Student: The target is rice acyl-CoA-binding domain-containing protein 2: MGLQEEFEEFAEKAKTLPDTISNEDKLLLYGLYKQATVGPVTTGRPGIFNLKDRYKWDAWKAVEGKSKEEAMADYITKVKQLLEEASASTS

The starting binder is a nanobody: EVQLVESGGGLVQPGGSLRLSCAASGFSISSALMSWVRQAPGKGLEWIGTIISDSRIDYNPSLKSLVTISRDNSKNTLYLQMNSLRAEDTATYYCAAILDILSSDGLGGFDYWGQGTTVTVSS

Backbone model:
């Protein structure tokens, strides 16, 4: 199976991640997902009345140098890491 | 129930310093993006800064030389240290929280707000 199919598989699996993953990790996944599906950010940075959108934008901006394929691969790797951490949370 | 309660406001002379506290309950501040926002009389909201983790604190560039944001996770308390205060720093100061950055509920970017504490900088 190709990279795109694996990306779509792990995007679906990411929905099973616990709500307790850090907001930093949520932002990284968001940025990589947007880079992978849309490409580099083209809009201006949102104002403070939209702070969630500002942080999402910043996360997307931070990965703008990655190709779509790099962003897909990094997204898959990060979701795998988080899934492993969630399953390995015992002593 | 989530609550944010600011304290430490009051009257301060120009050039003075003040430390504000925000006591949080109903969630752990270590799991949230915690922000300070202020509103001067008759003006709009001005973002001061946000602490994402102990190693990542983002500031409004126009204020970053005057303010320091910190937290004490064991006390579930957010702090704002302000120095070299001027009359234009007179405002109501709010603590605000984002518990889930990806949630689609609410506009404006904050899930919860405190009631604010008033700082007056006057001779």
């Amino acid at each position: 199976m190709g990279l795109q199919e694996e990306f779509e598989e792990f995007a679906e699996k990411a929905k099973t991640l616990p709500d307790t993953i850090s907001n930093e990790d949520k932002l990284l996944l968001y940025g990589l997902y947007k880079q992978a599906t849309v490409g580099p950010v083209t809009t201006g940075r949102p104002g403070i009345f939209n702070l969630k959108d500002r942080y999402k934008w910043d996360a997307w901006k931070a990965v703008e140098g990655k190709s779509k394929e790099e962003a897909m691969a990094d997204y898959i790797t990060k979701v795998k890491q988080l899934l492993e951490e969630a399953s390995a949370s015992t002593s | 129930e989530v609550q944010l309660v600011e304290s430490g406001g009051g009257l301060v002379q120009p050039g003075g310093s003040l430390r504000l506290s925000c006591a949080a309950s109903g969630f752990s501040i270590s799991s949230a993006l915690m922000s300070w926002v202020r509103q001067a009389p008759g003006k709009g909201l001005e973002w001061i800064g946000t602490i994402i983790s102990d190693s990542r604190i983002d500031y409004n560039p126009s204020l970053k030389s005057l303010v320091t944001i910190s937290r004490d996770n064991s006390k579930n308390t957010l702090y704002l240290q302000m120095n070299s205060l001027r009359a234009e720093d007179t405002a109501t100061y709010y603590c605000a929280a984002i518990l889930d950055i990806l949630s689609s509920d609410g506009l404006g970017g904050f899930d919860y707000w405190g009631q604010g504490t008033t700082v007056t900088v006057s001779s």

How does it sit, numbering each chain sequentially rather than by an antibody scheme?

Tutor: All structures and outcomes here are computed, with no measurements behind them. In the binder's CDR3 loop, Ile101 nestles among target Asn23, Lys26, Leu27, Lys52 and Tyr55, while Asp100 and Asp111 form salt bridges with target Lys26 and Lys52, respectively. CDR1 meets target Asn23 and Tyr55, CDR2 meets Glu24 and Tyr55, and the framework covers Ile48 and Phe49.

Student: The first candidate changes Leu33 to Trp, Ile98 to Phe and Asp111 to Ala. Leu33 touches target Asn23 and Tyr55, Ile98 touches Leu51 and Lys52, and Asp111 pairs with Lys52. Would it be preferred?

Tutor: No, the start is predicted to bind far better. No reliable pose emerges. Crowding or the missing salt bridge could be responsible, but the mutations cannot be separated.

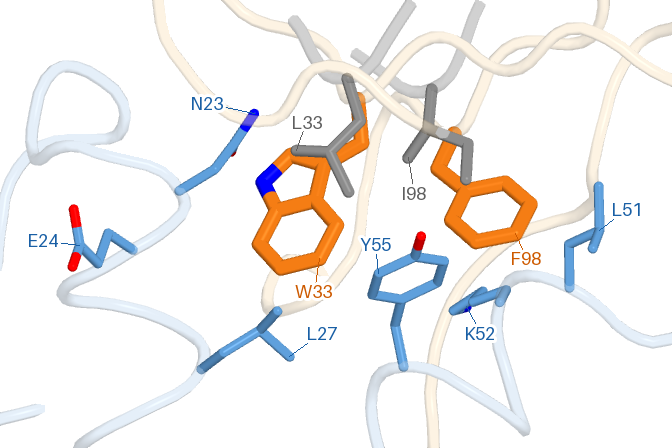
Leu33 to Trp and Ile98 to Phe appear with old side chains gray, new ones orange, and target Asn23, Glu24, Leu27, Leu51, Lys52 and Tyr55 blue. Here and below, any dashes link polar atoms that lie close in one sampled model; the text follows the consensus of the predictions, so the two can differ.

Student: Would Ile101 to Val, in that nestled position, and Asp105 to Ser, which grazes target Lys52, help or hurt?

Tutor: They help predicted binding slightly, giving the best design so far. Valine keeps target Asn23, Leu27 and Lys52, and serine still grazes Lys52. The contacts do not explain the gain.

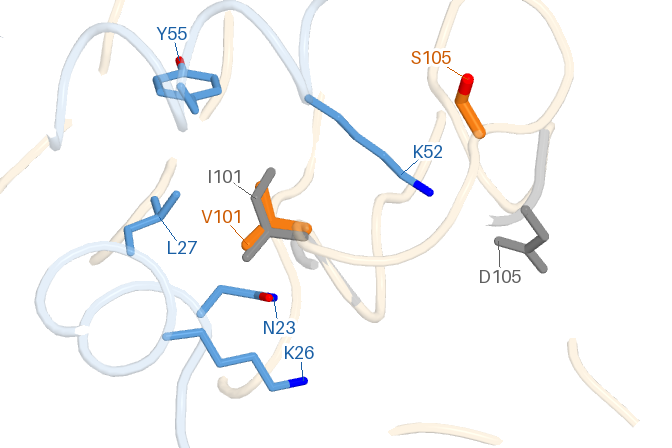
Ile101 to Val and Asp105 to Ser appear with target Asn23, Lys26, Leu27, Lys52 and Tyr55.

Student: CDR3's Ser104 only brushes target Lys52. After Ser104 to Asp, does binding go down?

Tutor: No, predicted binding stays level, so serine remains. The aspartate finds no lasting partner, which may be why its charge adds nothing.

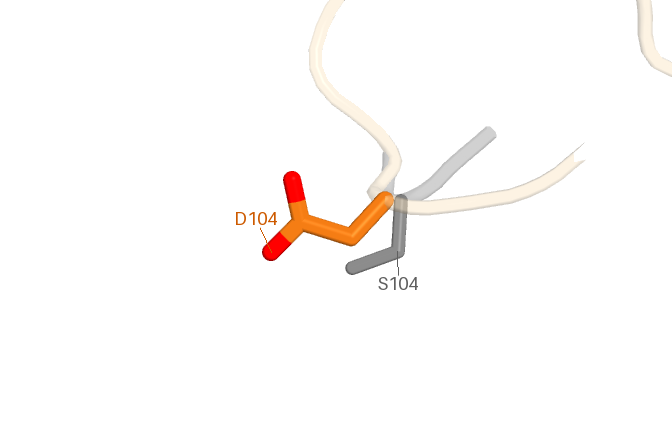
Ser104 to Asp appears with no target residue close enough to draw.

Student: CDR1's Ala32 scarcely reaches target Asn23. With Ala32 to Asn, would the binder hold more firmly?

Tutor: No, less firmly in the model. Asparagine hydrogen-bonds to Asn23, but binder Ile52 and Ile98 lose target Glu24 and Leu51, respectively. The new bond may not repay the disturbed packing.

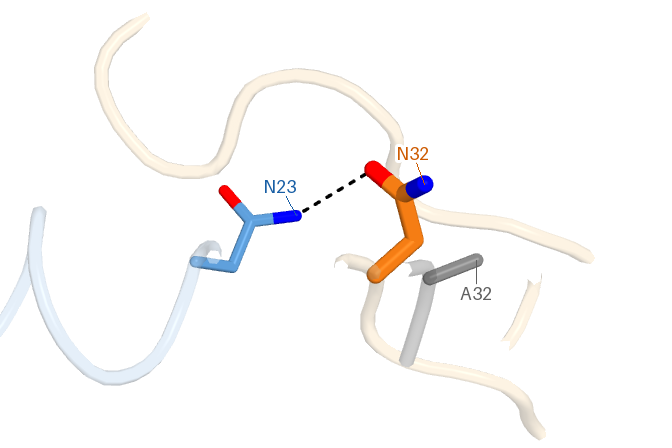
Ala32 to Asn is shown beside target Asn23.

Student: CDR1's Ser31 has a backbone hydrogen bond with target Asn23, and CDR3's Leu102 lies against target Lys26, Tyr30 and Lys56. Do Ser31 to Arg and Leu102 to Ile reduce the hold?

Tutor: No, the predicted hold is unaffected, and neither is kept. Arginine preserves the bond, and isoleucine covers similar ground, adding target Leu27.

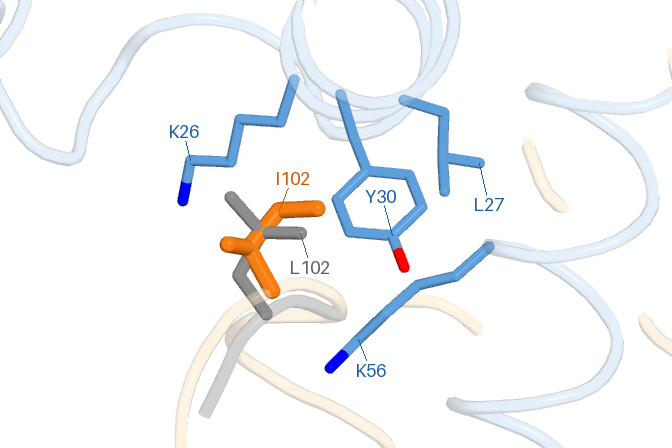
Leu102 to Ile appears with target Lys26, Leu27, Tyr30 and Lys56.

Student: Would Leu102 to Ile be preferred alongside Gly106 to Glu, at a CDR3 position without stable contact?

Tutor: No, the prediction is that the best design so far probably binds better. Isoleucine keeps leucine's partners, and glutamate finds none. Losing glycine's flexibility might cost something.

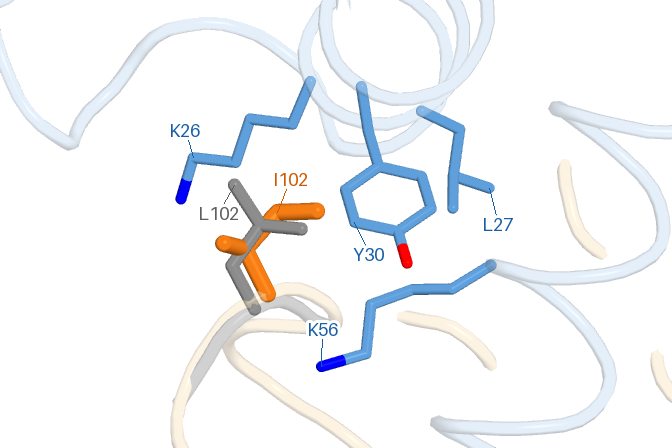
Leu102 to Ile is drawn among target Lys26, Leu27, Tyr30 and Lys56.

Student: Would Ser31 to Thr, at that backbone bond with target Asn23, help or hurt?

Tutor: It helps predicted binding and is carried forward. Threonine adds a backbone-to-backbone bond with Asn23 and rests against target Ser22. Its extra methyl group may supply packing and steady the loop.

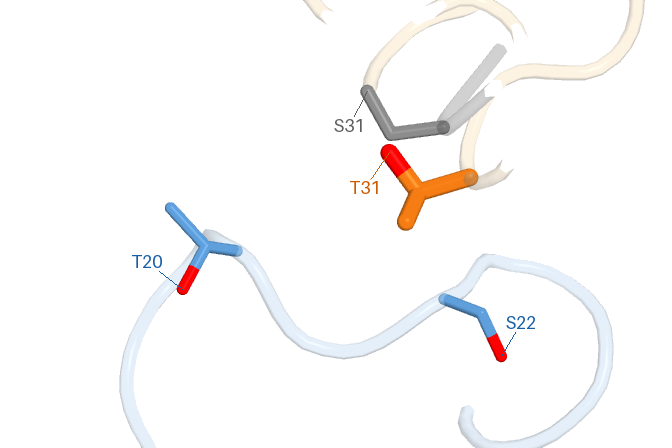
Ser31 to Thr appears with target Thr20 and Ser22.

Student: Binder Leu33 touches target Asn23 and Tyr55, while CDR2's Ser55 has no regular partner. After Leu33 to Tyr and Ser55 to Thr, does binding fall?

Tutor: No, it is predicted to stay level, and neither is adopted. Tyrosine adds target Leu27 and a hydrogen bond to Glu24, but binder Thr31 loses its contacts, perhaps cancelling the benefit.

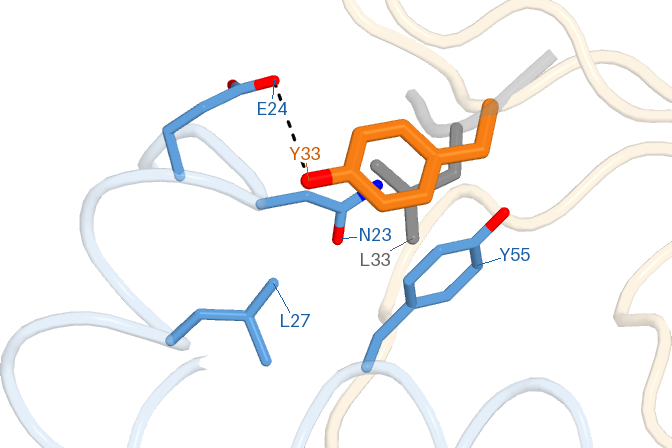
Leu33 to Tyr appears with target Asn23, Glu24, Leu27 and Tyr55.

Student: Binder Ile98 and Val101 both contact target Asn23 and Lys52, and Val101 also meets Leu27. Would Ile98 to Gln with Val101 to Thr hold more firmly?

Tutor: No, far less firmly by prediction, with no dependable pose. Both put polar groups in nonpolar positions, where shedding water without gaining hydrogen bonds could be costly.

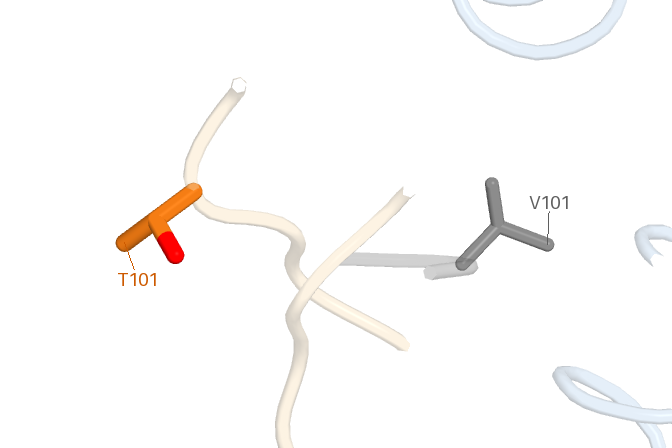
Val101 to Thr appears with the old binder overlaid on the new pose and no target residue close enough to draw.

Student: Take Thr31 to Leu, Leu33 to Phe and Phe110 to Tyr. Thr31 contacts target Ser22 and Asn23, Leu33 meets Asn23 and Tyr55, and CDR3's Phe110 meets Leu51. Is the hold reduced?

Tutor: No, the modelled hold becomes slightly firmer, and all three are kept. Phe33 adds target Glu24 and Leu27, Tyr110 retains Leu51, and Leu31 only skims Asn23. The ring's wider coverage may outweigh the lost bonds, though this candidate does not isolate it.

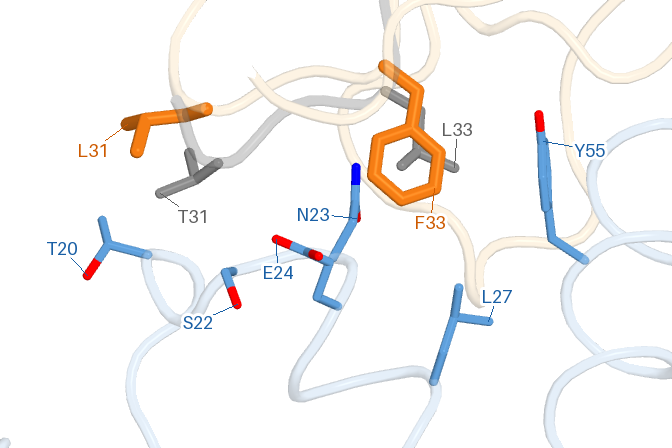
Leu33 to Phe and Thr31 to Leu appear with target Thr20, Ser22, Asn23, Glu24, Leu27 and Tyr55.

Student: Phe33 now spans target Asn23, Glu24, Leu27 and Tyr55. Would Phe33 to Tyr be preferred?

Tutor: No, neither is predicted to bind better, so phenylalanine stays. Tyrosine covers the same residues, suggesting its hydroxyl adds little.

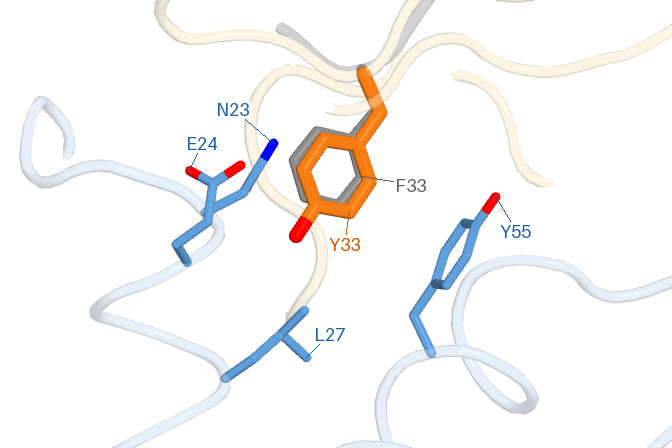
Phe33 to Tyr is shown against target Asn23, Glu24, Leu27 and Tyr55.

Student: CDR1's Ser35 grazes target Leu51, Ile98 contacts Asn23, Leu51 and Lys52, and Leu102 meets Lys26, Tyr30 and Lys56. Would Ser35 to Tyr, Ile98 to Gln and Leu102 to Tyr help or hurt?

Tutor: They hurt predicted binding greatly, leaving no trustworthy pose. The rings may crowd the interface. Losing Ile98 again accompanies a collapse, which is suggestive, but other mutations always come with it.

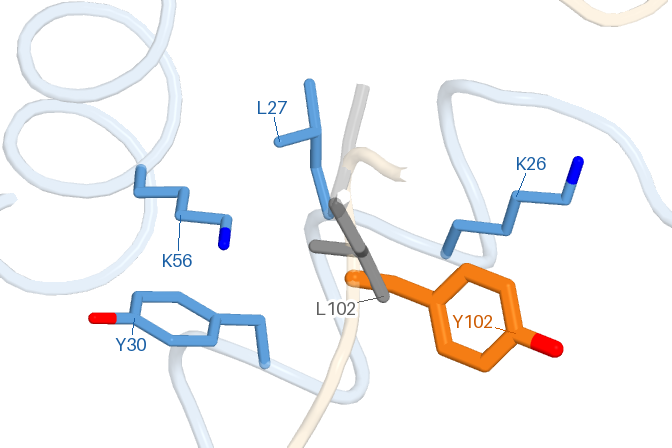
Leu102 to Tyr appears with target Lys26, Leu27, Tyr30 and Lys56.

Student: After Phe33 to Thr, replacing the ring lying against target Leu27 and Tyr55, does binding go down?

Tutor: Yes, predicted binding drops. Threonine hydrogen-bonds to target Asn23 but seems too small to replace the ring's packing.

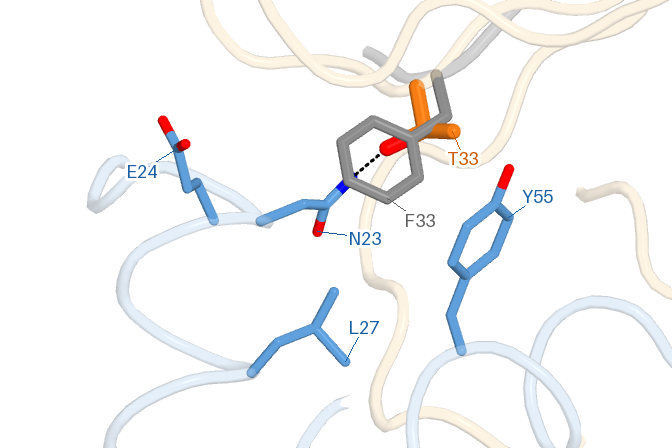
Phe33 to Thr appears with target Asn23, Glu24, Leu27 and Tyr55.

Student: In CDR3, Val101 touches target Asn23 and Leu27, and Gly109 brushes Phe49 and Lys52. Would Val101 to Ile with Gly109 to Tyr hold more firmly?

Tutor: No, less firmly in the model. Isoleucine adds target Lys26, Lys52 and Tyr55, and tyrosine engages Phe49 and Asn50. However, binder Phe33 and Ile52 lose target Glu24, and Ile98 loses Leu51, so the added bulk may shift the binder.

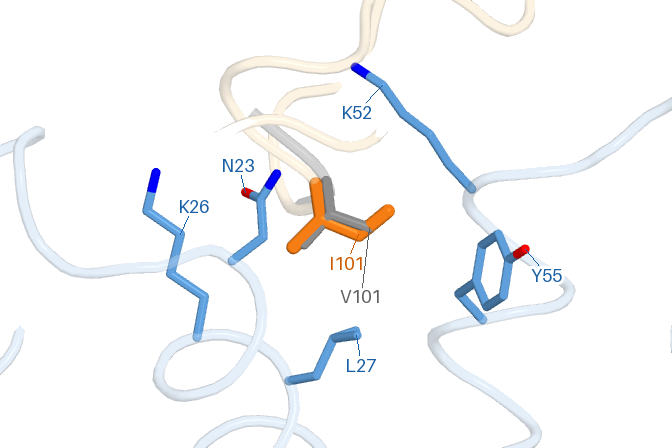
Val101 to Ile appears with target Asn23, Lys26, Leu27, Lys52 and Tyr55.

Student: CDR2's Ile52 rests against target Glu24 and Tyr55. Does Ile52 to Leu reduce the hold?

Tutor: No, the predicted hold is slightly firmer, making this the best design so far. Leucine keeps Tyr55, while binder Ser53 and Asp54 gain backbone hydrogen bonds with Glu24. Its different branching may let the loop settle, despite bringing two acidic residues close.

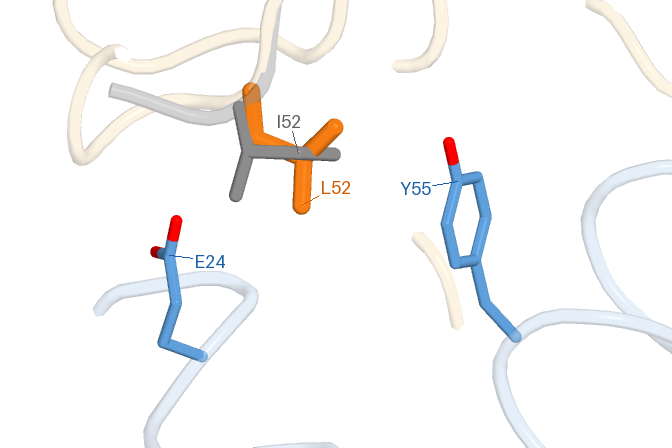
Ile52 to Leu is shown with target Glu24 and Tyr55.

Student: Here Val101 touches target Asn23, Leu27 and Lys52, and Ser105 hydrogen-bonds to target Asn50. Would Val101 to Ile with Ser105 to Asp be preferred?

Tutor: No, the designs are predicted to bind alike, so nothing changes. Isoleucine adds target Lys26 and Tyr55, while aspartate loses the bond and approaches target Asp53. Packing and repulsion may offset each other.

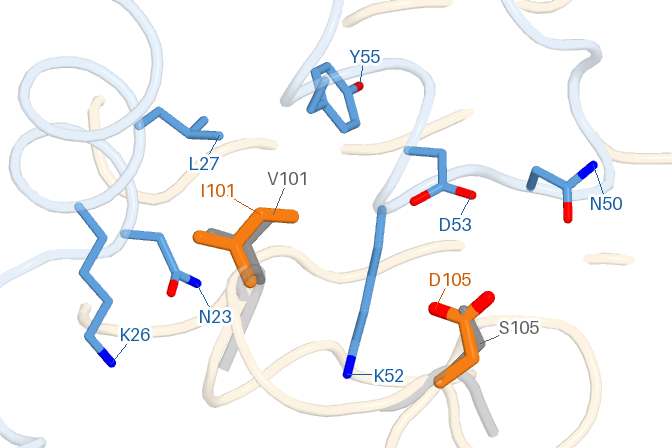
Val101 to Ile and Ser105 to Asp appear with target Asn23, Lys26, Leu27, Asn50, Lys52, Asp53 and Tyr55.

Student: Phe33 still covers target Asn23, Glu24, Leu27 and Tyr55. Would Phe33 to Leu help or hurt?

Tutor: It hurts predicted binding. Leucine reaches neither Glu24 nor Leu27, and this lone mutation supports the idea that the ring's breadth matters.

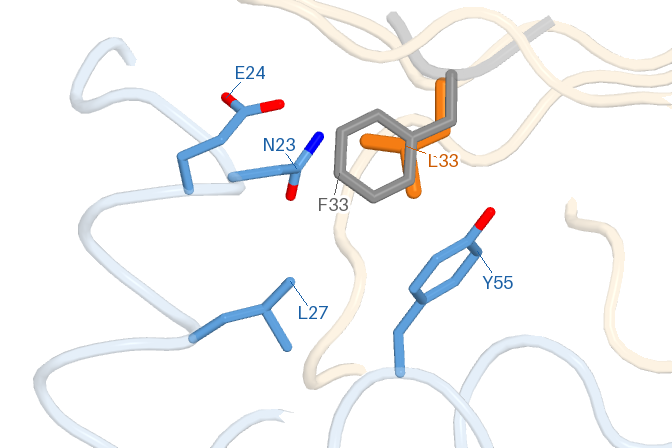
Phe33 to Leu is drawn beside target Asn23, Glu24, Leu27 and Tyr55.

Student: Ser104 now has a backbone hydrogen bond with target Lys52. After Ser104 to Asp in this setting, does binding fall?

Tutor: No, computed binding stays level, and serine is retained. The bond disappears, so it probably contributes little.

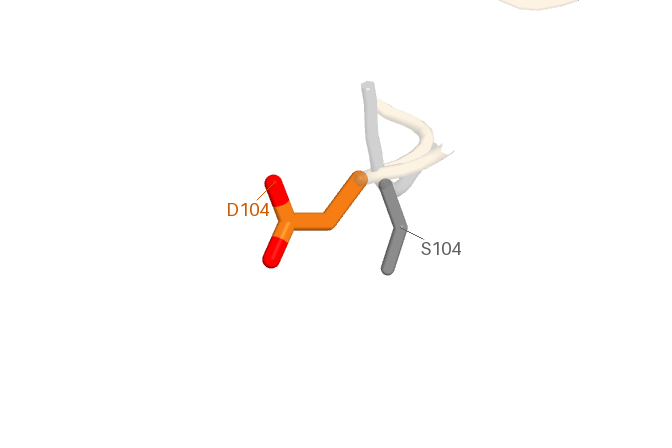
Ser104 to Asp is shown with no target residue within drawing distance.

Student: Gly109 lightly touches target Phe49, Asn50, Leu51 and Lys52. Would Gly109 to Ala hold more firmly?

Tutor: No, about as firmly by prediction, so glycine stays. Alanine leans on Leu51, but binder Thr50 loses target Tyr55 and Val101 loses Lys52, apparently an even trade.

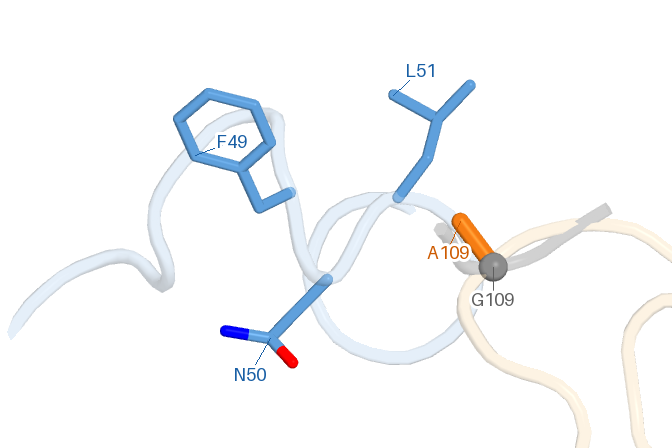
Gly109 to Ala appears with target Phe49, Asn50 and Leu51.

Student: Which design is best overall?

Tutor: The one carrying Leu31, Phe33, Leu52, Val101, Ser105 and Tyr110: EVQLVESGGGLVQPGGSLRLSCAASGFSISLAFMSWVRQAPGKGLEWIGTILSDSRIDYNPSLKSLVTISRDNSKNTLYLQMNSLRAEDTATYYCAAILDVLSSSGLGGYDYWGQGTTVTVSS

It is predicted to bind far better than the start, with moderate confidence in its interface.

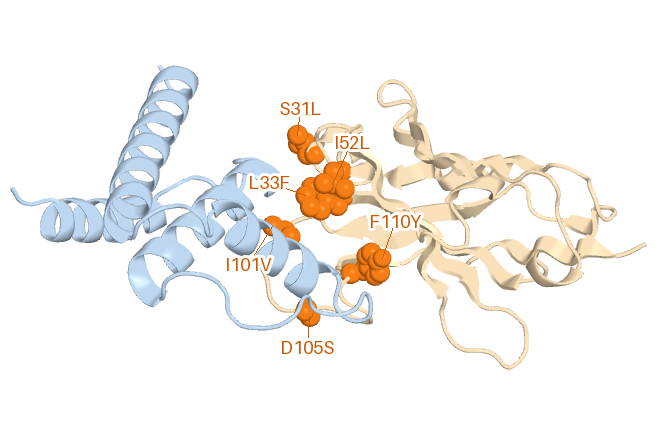
The final complex shows the target pale blue, the binder pale orange, and side chains differing from the start as orange spheres.

Student: What does this target want from a binder?

Tutor: The predictions favor Phe or Tyr at binder position 33, covering target Asn23, Glu24, Leu27 and Tyr55, and slightly favor leucine at 52, against Tyr55. Threonine beats serine at 31, although the best design carries leucine there.

In CDR3, the favored designs keep aliphatic side chains at 98, 101 and 102, against target Leu27, Leu51 and the nearby lysines. They also keep backbone bonds with target Asn23, and Asp100 and Asp111 paired with target Lys26 and Lys52.

Extra acidic residues at binder positions 104 to 106 bring no predicted gain. The predictions argue against shrinking residue 33, placing asparagine at 32, and combinations that put bulky rings or polar groups into CDR3's nonpolar core.